The site we are looking at on YoeB, an endoribonuclease from Oribacterium sinus, poses a mixed chemical problem. An exposed strand offers backbone hydrogen bonds, while the helices beside it set aromatic and aliphatic side chains among lysines and carboxylates. A binder has to cover the greasy parts without stranding the charges away from water.

Here is the target: MYELKFTKQASKDYKKALQSNLKDIFEKILDELEQNPYQPPTEKLLGYPIPTFSKRVNIKHRIVYNVDNENNVVKILSMWSHYETI

And here is our starting binder, a nanobody: QVQLVESGGGLVQAGGSLRLSCGASGTTFAFDLMGWYRQASGKQRELVASISIDGTTEYADSVKGRFTISRDNAKNTVYLQMNSLKPEDTAVYYCKAQRLEGLILKKYWGQGTQVTVSS

In silico complex, binder last:
């Protein structure tokens, strides 16, 4: 089991996700990350000092996270795109 | 120490109604998300309904139109009004609550309450 930690930005994204019609999809992905952050599908992002990944929520949103295996922590970096109002 | 306690379960005939309640103790702060899950004997636990702090709800397809989730943020309590009950609704019903505490997501589960719907 991994503990989920959030950046300040990701905590704002989480609150927004809970108010959306995508709430259940976000919650399912967060549960998957707690169990196994390496579970496919996920995209490894290159160029980071620690293992960093992206899981797609839909065509617009993704969850970006890194994994600290020493402490069994998944740190959520962001989970809501900065979509401007049309 | 946060504790969730369910109540309102029991035995009811098909077509009947029950109202489940789940109260939280050991905290004064509201939860970001509260919900009800159920687990029938020999099956996986499944989401029944959830409600966010702003009142946004979600329901499993199997209960839409029959069940209503609501919450009282001041009392840290979530409710499930279950109408038109069917034998396939028979399960142990679990309360779940979660929130960010600091920047860590904390999740809490109740011990469950049995709901039995007889034909």
């Amino acid at each position: 089991m991994y503990e989920l930690k959030f950046t300040k930005q990701a905590s704002k994204d989480y609150k927004k996700a809970l108010q959306s019609n995508l709430k259940d999809i976000f919650e399912k992905i967060l549960d998957e990350l707690e169990q196994n952050p390496y579970q496919p599908p996920t995209e490894k992002l290159l160029g980071y000092p620690i293992p960093t990944f992206s899981k797609r929520v839909n065509i617009k949103h993704r969850i970006v996270y890194n994994v600290d295996n020493e402490n069994n922590v998944v740190k959520i970096l962001s989970m809501w795109s900065h979509y401007e109002t049309i | 120490q946060v504790q969730l306690v369910e109540s309102g379960g029991g035995l009811v005939q098909a077509g009947g109604s029950l109202r489940l309640s789940c109260g939280a103790s050991g905290t004064t702060f509201a939860f970001d998300l509260m919900g009800w899950y159920r687990q029938a004997s020999g099956k996986q636990r499944e989401l029944v309904a959830s409600i966010s702090i702003d009142g946004t709800t979600e329901y499993a397809d199997s209960v839409k139109g029959r069940f209503t989730i609501s919450r009282d943020n001041a009392k840290n309590t979530v409710y499930l009004q279950m109408n038109s009950l069917k034998p396939e609704d028979t399960a142990v019903y679990y309360c779940k609550a979660q929130r960010l505490e600091g920047l860590i997501l904390k999740k809490y589960w109740g011990q469950g309450t049995q709901v039995t719907v007889s034909s």

Numbering runs sequentially along each chain and follows no antibody scheme. Every complex we discuss is a prediction, and every effect on binding is computed from those models rather than measured.

At the start, the nanobody's CDR3 pairs with the strand at target Leu4 and Phe6, while CDR1 and CDR2 lie against the helices. Each new design is built on, and compared with, the best so far, which I call the working design.

We begin with Leu103Ile in CDR3, where the leucine rests against target Phe6 and shares a backbone hydrogen bond with it. The design ranks worse. Isoleucine keeps the hydrogen bond, but its side chain meets target Lys5 instead, and binder Leu105 loses its packing against target Leu4. Branching close to the backbone may suit this stretch poorly, so leucine stays.

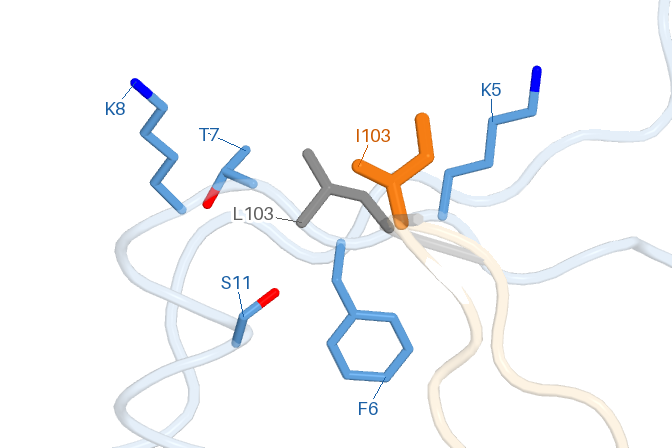
Leu103Ile beside target Lys5 and Phe6, with the old side chain in gray, the new one in orange and target residues in blue. Dashes in these pictures mark polar contacts in a single prediction; a bond that most other predictions lack is treated as absent in the text.

Next come Leu33Phe, Ser52Arg and Thr56Asn together. On the target, the leucine touches Leu18 and Glu27, the serine hydrogen bonds to the backbone of Leu18, and the threonine meets Gln19. Predicted affinity is far lower. The binder cannot be placed reliably, so we have no new contacts to read. Crowding by two larger side chains is plausible, but we cannot single out a substitution.

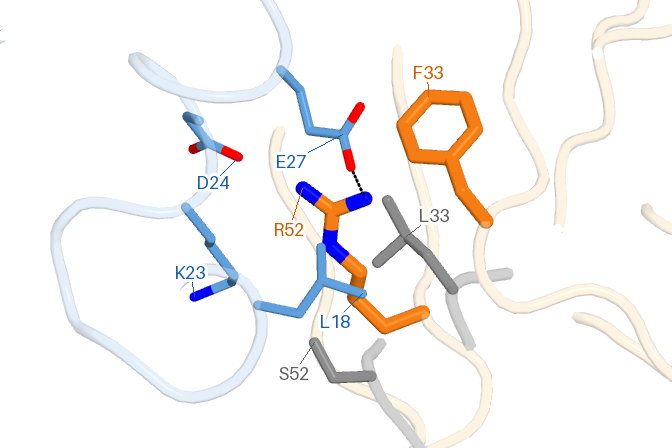
Ser52Arg and Leu33Phe with target Leu18, Lys23, Asp24 and Glu27.

Gln98Leu replaces a CDR3 glutamine that hydrogen bonds to target Tyr14 and Glu27. This substitution is expected to enhance affinity, and it enters the working design. Leucine lies against the same two residues. In the binder's framework, Tyr37 gains a hydrogen bond to target Glu27 and Leu47 reaches target Asp24, while binder Asp32 trades its salt bridge with target Lys15 for a hydrogen bond to target Tyr14. A nonpolar side chain probably suits the aromatic ring, provided the carboxylate finds another partner.

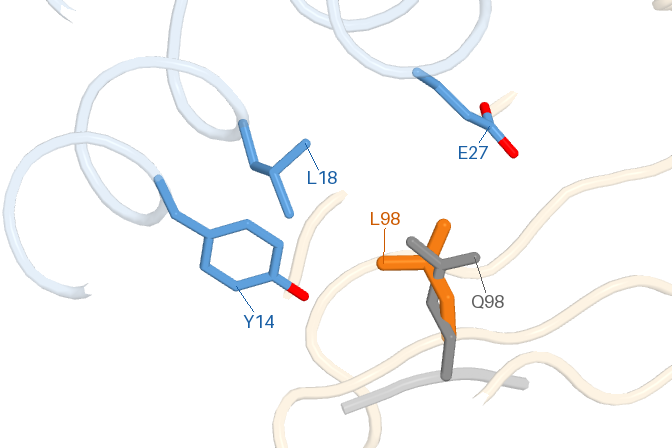
Gln98Leu among target Tyr14, Leu18 and Glu27.

In CDR2, Asp54Tyr changes a residue that leans on target Gln19. Predicted affinity is higher, and we carry the tyrosine forward with Leu98. It covers both Leu18 and Gln19 of the target, and binder Asp32 and Ser52 also close in on that leucine, although binder Leu33 loses touch with it. The ring likely buries this exposed hydrophobic spot better than a short, charged side chain can.

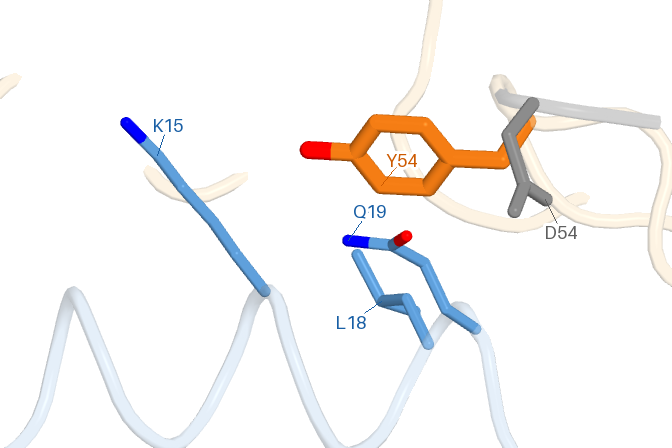
Asp54Tyr near target Lys15, Leu18 and Gln19.

Thr56Val swaps a hydroxyl for a methyl on a residue that only grazes target Leu18, Gln19, Ser20 and Lys23. The ranking hardly moves, and we keep threonine. Valine sits more closely against target Gln19 and Lys23, but binder Glu58 loses its salt bridge to that lysine, so gain and loss may cancel.

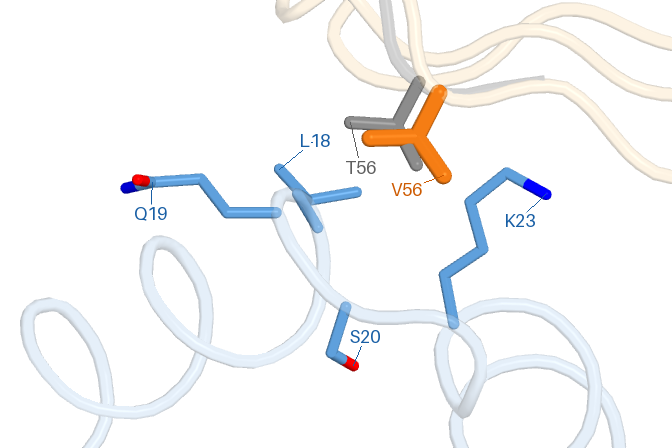
Thr56Val with target Leu18, Gln19, Ser20 and Lys23.

Now consider Leu33Asn, Ser52Gln and Glu58Leu. At this stage the leucine touches target Lys23 and Glu27, and the serine fits against target Leu18 and Lys23, still bonded to the backbone. The glutamate pairs with target Lys23 and contacts target Asn21 and Asp24. This design ranks far worse, and it yields no dependable model of the complex. Changing three neighbours of the same target lysine may be too disruptive, though there are no contacts to confirm it.

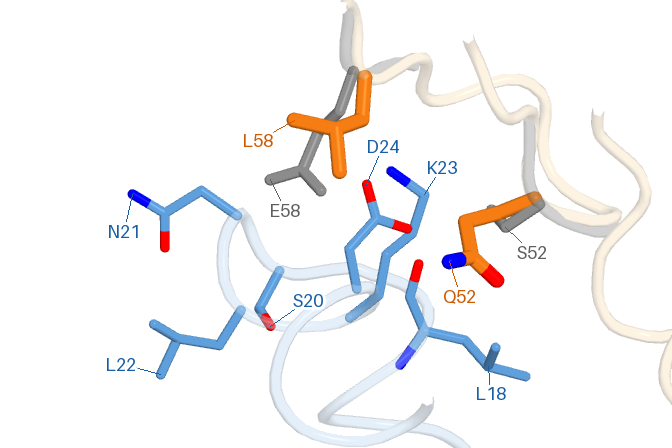
Glu58Leu and Ser52Gln, laid onto the earlier design's pose, near target Leu18, Asn21, Lys23 and Asp24.

Ala30Ile enlarges a CDR1 residue that has no lasting contact with the target. Predicted affinity is about the same, so alanine remains. Isoleucine finds no partner either, presumably because the position is too far from the surface.

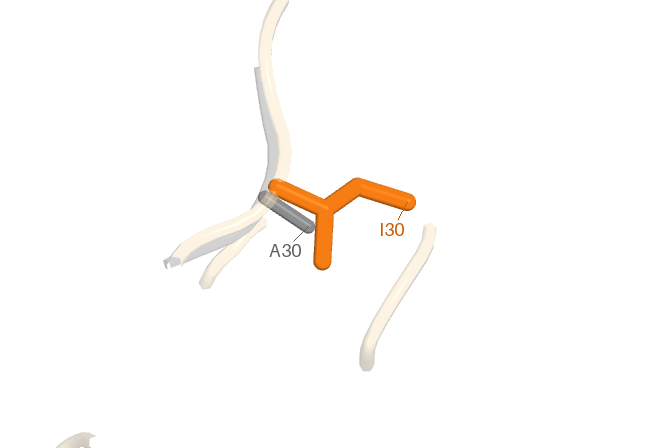
Ala30Ile, with no target residue close enough to be drawn.

With Leu33Tyr, we put a phenol in place of the leucine that lies against target Lys23 and Glu27. The design ranks about level, and the working design keeps leucine. Tyrosine holds both contacts, adds target Leu18 and hydrogen bonds to target Asp24. Binder Leu98, however, loses its packing on target Tyr14, which may offset those additions.

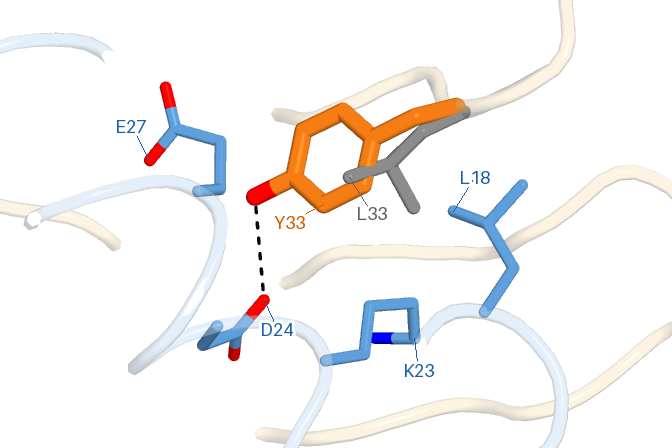
Leu33Tyr among target Leu18, Lys23, Asp24 and Glu27.

The next design combines Ser50Thr, Lys96Arg and Leu103Arg. The serine hydrogen bonds to target Lys23 and Asp24, the lysine forms salt bridges with target Glu27 and Asp31, and the leucine sits on target Phe6. Together they are expected to reduce affinity. Binder Arg96 preserves the salt bridges, and Arg103 retains the strand contacts while reaching target Lys8, but Thr50 loses the bond to target Lys23. That loss could matter, as could placing an arginine near a lysine; this design cannot separate them.

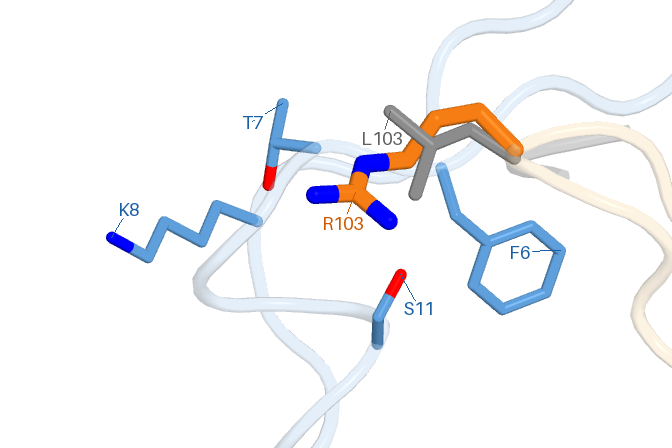
Leu103Arg beside target Phe6, Thr7, Lys8 and Ser11.

Ile53Val trims a CDR2 side chain that makes no consistent contact with YoeB. The ranking is essentially unchanged, and isoleucine stays. Valine is just as detached, so the missing carbon probably contributes little to the interface.

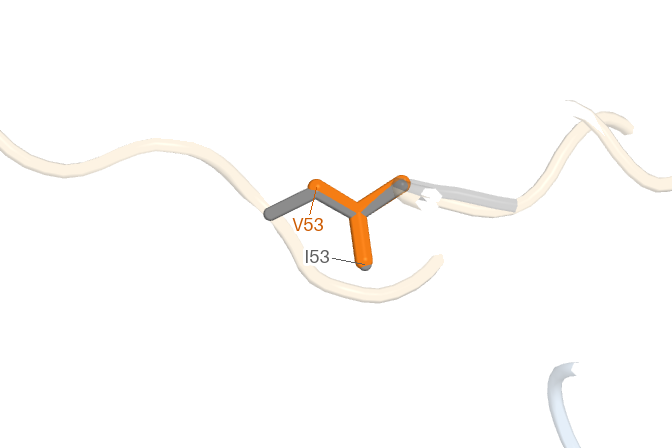
Ile53Val, with no target residue near enough to show.

Thr57Tyr alters a residue that just brushes target Lys23. We see no real change in predicted affinity and retain threonine. The tyrosine also only brushes that lysine, which suggests that a ring here has little to cover.

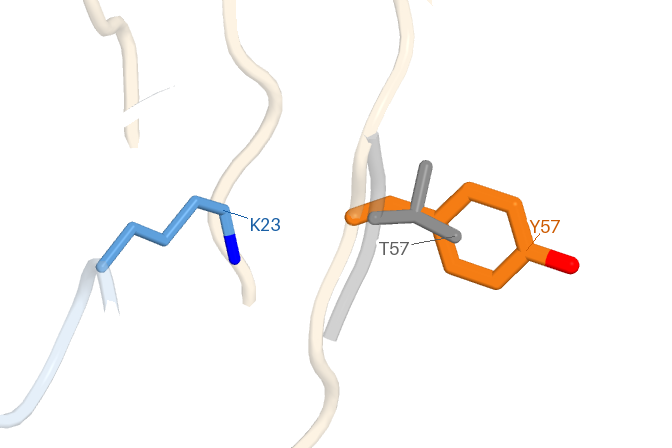
Thr57Tyr near target Lys23.

Back in CDR3, we take Lys96Asn, Leu100Ile and Leu103Phe. The lysine pairs with target Glu27 and Asp31, binder Leu100 nestles among target Phe6, Ser11 and Tyr14, and binder Leu103 lies along target Phe6. The combination ranks far worse. Isoleucine and phenylalanine keep their predecessors' partners, and the ring adds target Thr7 and Lys8. Asparagine, though, makes no stable contact, and binder Asp32 and Tyr37 lose their hydrogen bonds. Leaving the acidic patch without this lysine is a reasonable suspect, but that substitution is never tested alone.

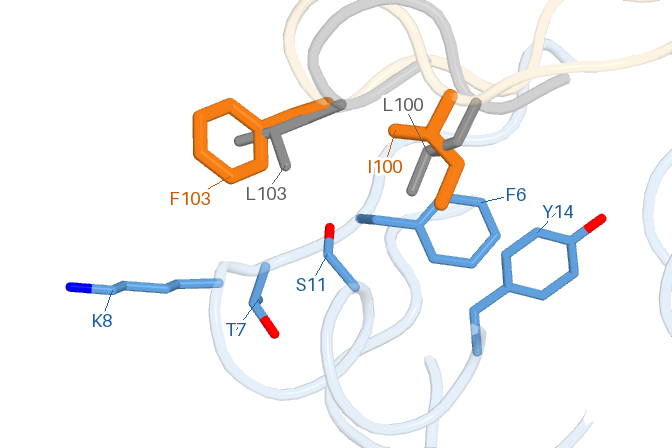
Leu103Phe and Leu100Ile with target Phe6, Thr7, Lys8, Ser11 and Tyr14.

Glu58Gly, Ile104Thr and Lys106Ser all shorten side chains. The glutamate bridges to target Lys23 while sitting near the like charge of target Asp24, the isoleucine contacts target Glu3 and Lys5, and the lysine skims target Glu3. Predicted affinity stays about where it is, and none is adopted. Glycine makes only glancing contact, threonine keeps target Glu3, and serine has no regular partner, while the backbone of binder Thr57 picks up target Lys23. These side chains seem dispensable, unless their effects cancel.

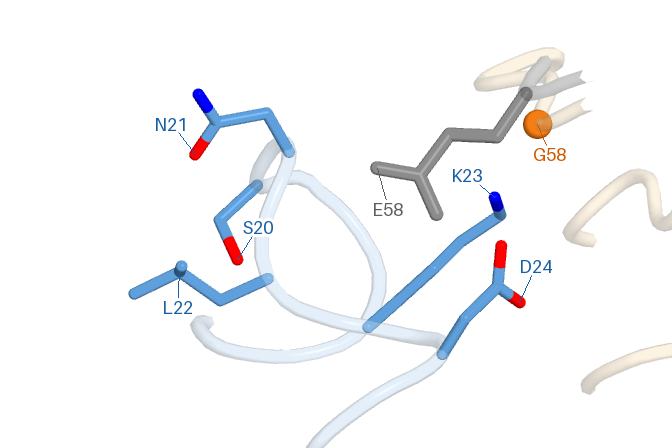
Glu58Gly beside the target stretch from Ser20 to Asp24.

Asp32Val removes a CDR1 carboxylate that hydrogen bonds to target Tyr14, on a residue touching both that ring and target Leu18. The design ranks worse. Valine touches the same pair but cannot make the bond. Binder Leu98 also slips off target Tyr14, and binder Tyr37 loses its bond to target Glu27. The aspartate may help position its neighbours in a way that packing alone does not.

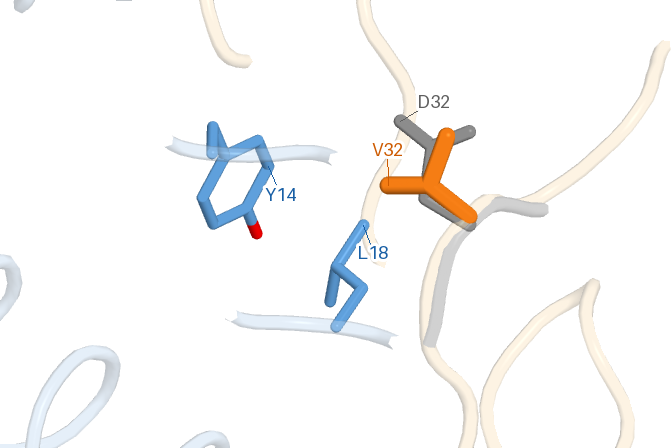
Asp32Val against target Tyr14 and Leu18.

Now we have Ser52Thr, Arg99Thr and Leu100Val. The serine bonds to the backbone of target Leu18, the arginine scarcely reaches target Tyr14, and the leucine contacts target Phe6, Ser11 and Tyr14. This set is expected to reduce affinity sharply. On the binder, Thr52 stays in contact but loses the hydrogen bond, Thr99 has no lasting partner, and Val100 falls short of target Ser11. Hydrogen bonds from binder Asp32 to target Tyr14 and from binder Ser50 to target Asp24 also go, so several small misfits may be adding up.

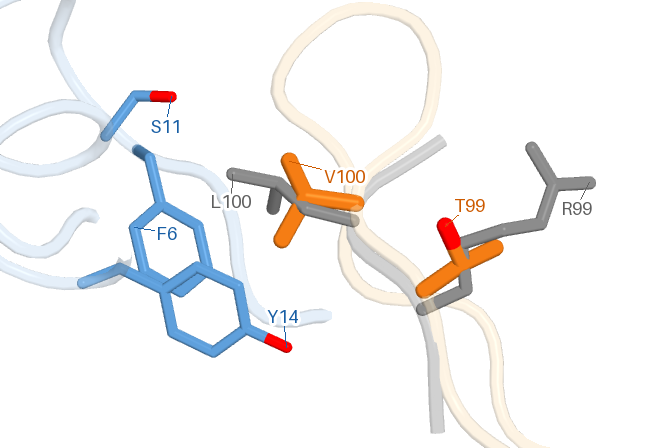
Leu100Val and Arg99Thr with target Phe6, Ser11 and Tyr14.

Another design joins Leu33Tyr, Glu58Gly and Lys107Ala. The leucine touches target Lys23 and Glu27, the glutamate lies by target Asn21, Lys23 and Asp24, and the lysine forms salt bridges with target Asp31 and Glu34. It ranks better, and all three substitutions enter the working design. Tyrosine again adds target Leu18 and a hydrogen bond to target Asp24. Glycine and alanine hardly touch the target, and the backbones of binder Thr56 and Thr57 now bond to target Lys23.

Recall that Leu33Tyr alone is neutral, as is the other design containing Glu58Gly. Perhaps the tyrosine's bond to target Asp24 pays off once the neighbouring negative charge is gone. Lys107Ala may contribute too, although the contacts do not show how, so the credit belongs to the combination.

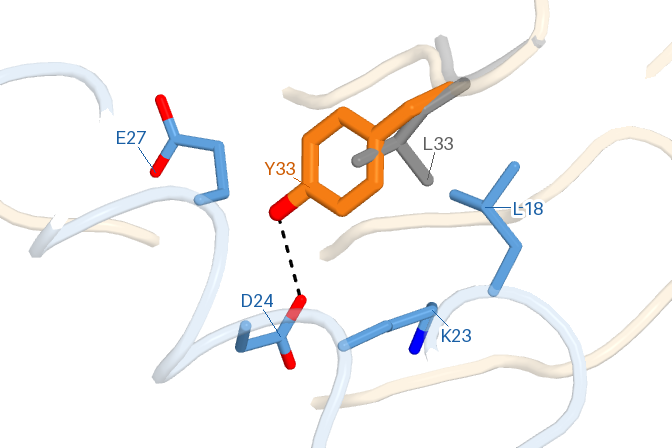
Leu33Tyr with target Leu18, Lys23, Asp24 and Glu27.

Ser52Lys replaces the serine that fits against target Leu18 and Lys23 and bonds to the leucine's backbone. Predicted affinity is far lower, and serine stays. No trustworthy placement of the binder emerges. Because this substitution comes alone, we can attribute the drop to it, and a long, positive side chain probably fits badly in a tight space beside a target lysine.

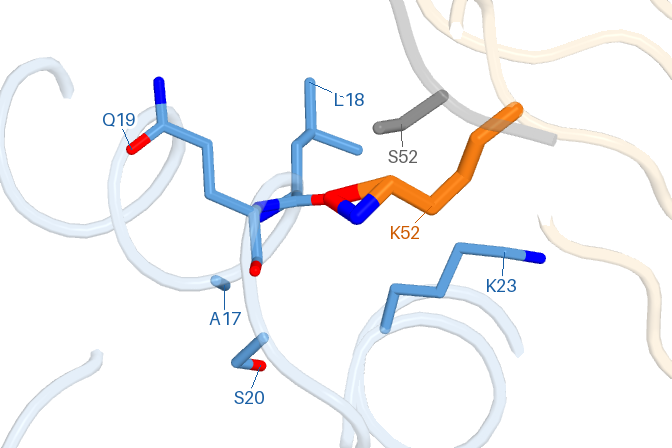
Ser52Lys near target Ala17, Leu18, Gln19, Ser20 and Lys23.

The best design overall therefore carries Leu33Tyr, Asp54Tyr, Glu58Gly, Gln98Leu and Lys107Ala. It ranks far better than the start, and its interface is predicted with confidence.

Its sequence is: QVQLVESGGGLVQAGGSLRLSCGASGTTFAFDYMGWYRQASGKQRELVASISIYGTTGYADSVKGRFTISRDNAKNTVYLQMNSLKPEDTAVYYCKALRLEGLILKAYWGQGTQVTVSS

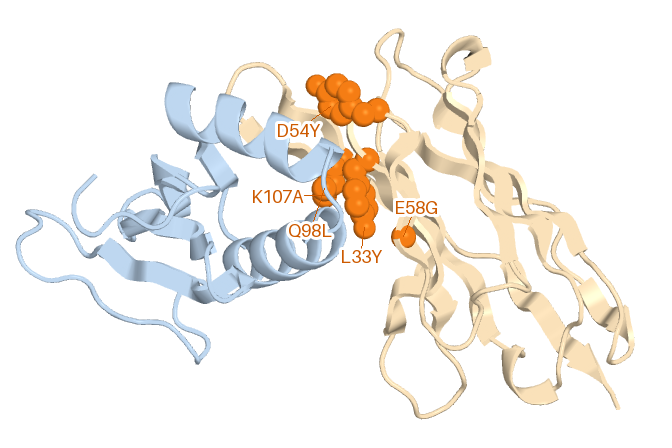
The whole final complex, with the target in pale blue, the binder in pale orange and the side chains that differ from the start as orange spheres.

So what does this target want from a binder? Along the strand, the predictions favor backbone pairing from binder Leu103 and Leu105 to target Phe6 and Leu4, with binder Leu100 and Leu105 covering target Phe6 and Tyr14. On the helices, they favor leucine at binder position 98 and, at 54, a tyrosine lying over target Leu18 and Gln19. Those are the two substitutions that raise predicted affinity on their own.

Around that packing, the models favor well-placed polar groups: binder Ser52 against the backbone of target Leu18, binder Ser50 by target Lys23 and Asp24, binder Tyr37 by target Glu27, and binder Lys96 between target Glu27 and Asp31. At binder position 32 they prefer aspartate to valine, though its hydrogen bond is absent from the final model. Binder Tyr33, Gly58 and Ala107 are favored as a set, so not every salt bridge needs preserving.

The predictions offer little reward for the single changes tried at binder positions 30, 53, 56 and 57. They argue against isoleucine at 103 and, less directly, against removing the charge at 96 or putting a beta-branched residue at 100. Above all, they favor leaving the small serine at binder position 52 in place, since every design that replaces it ranks far worse.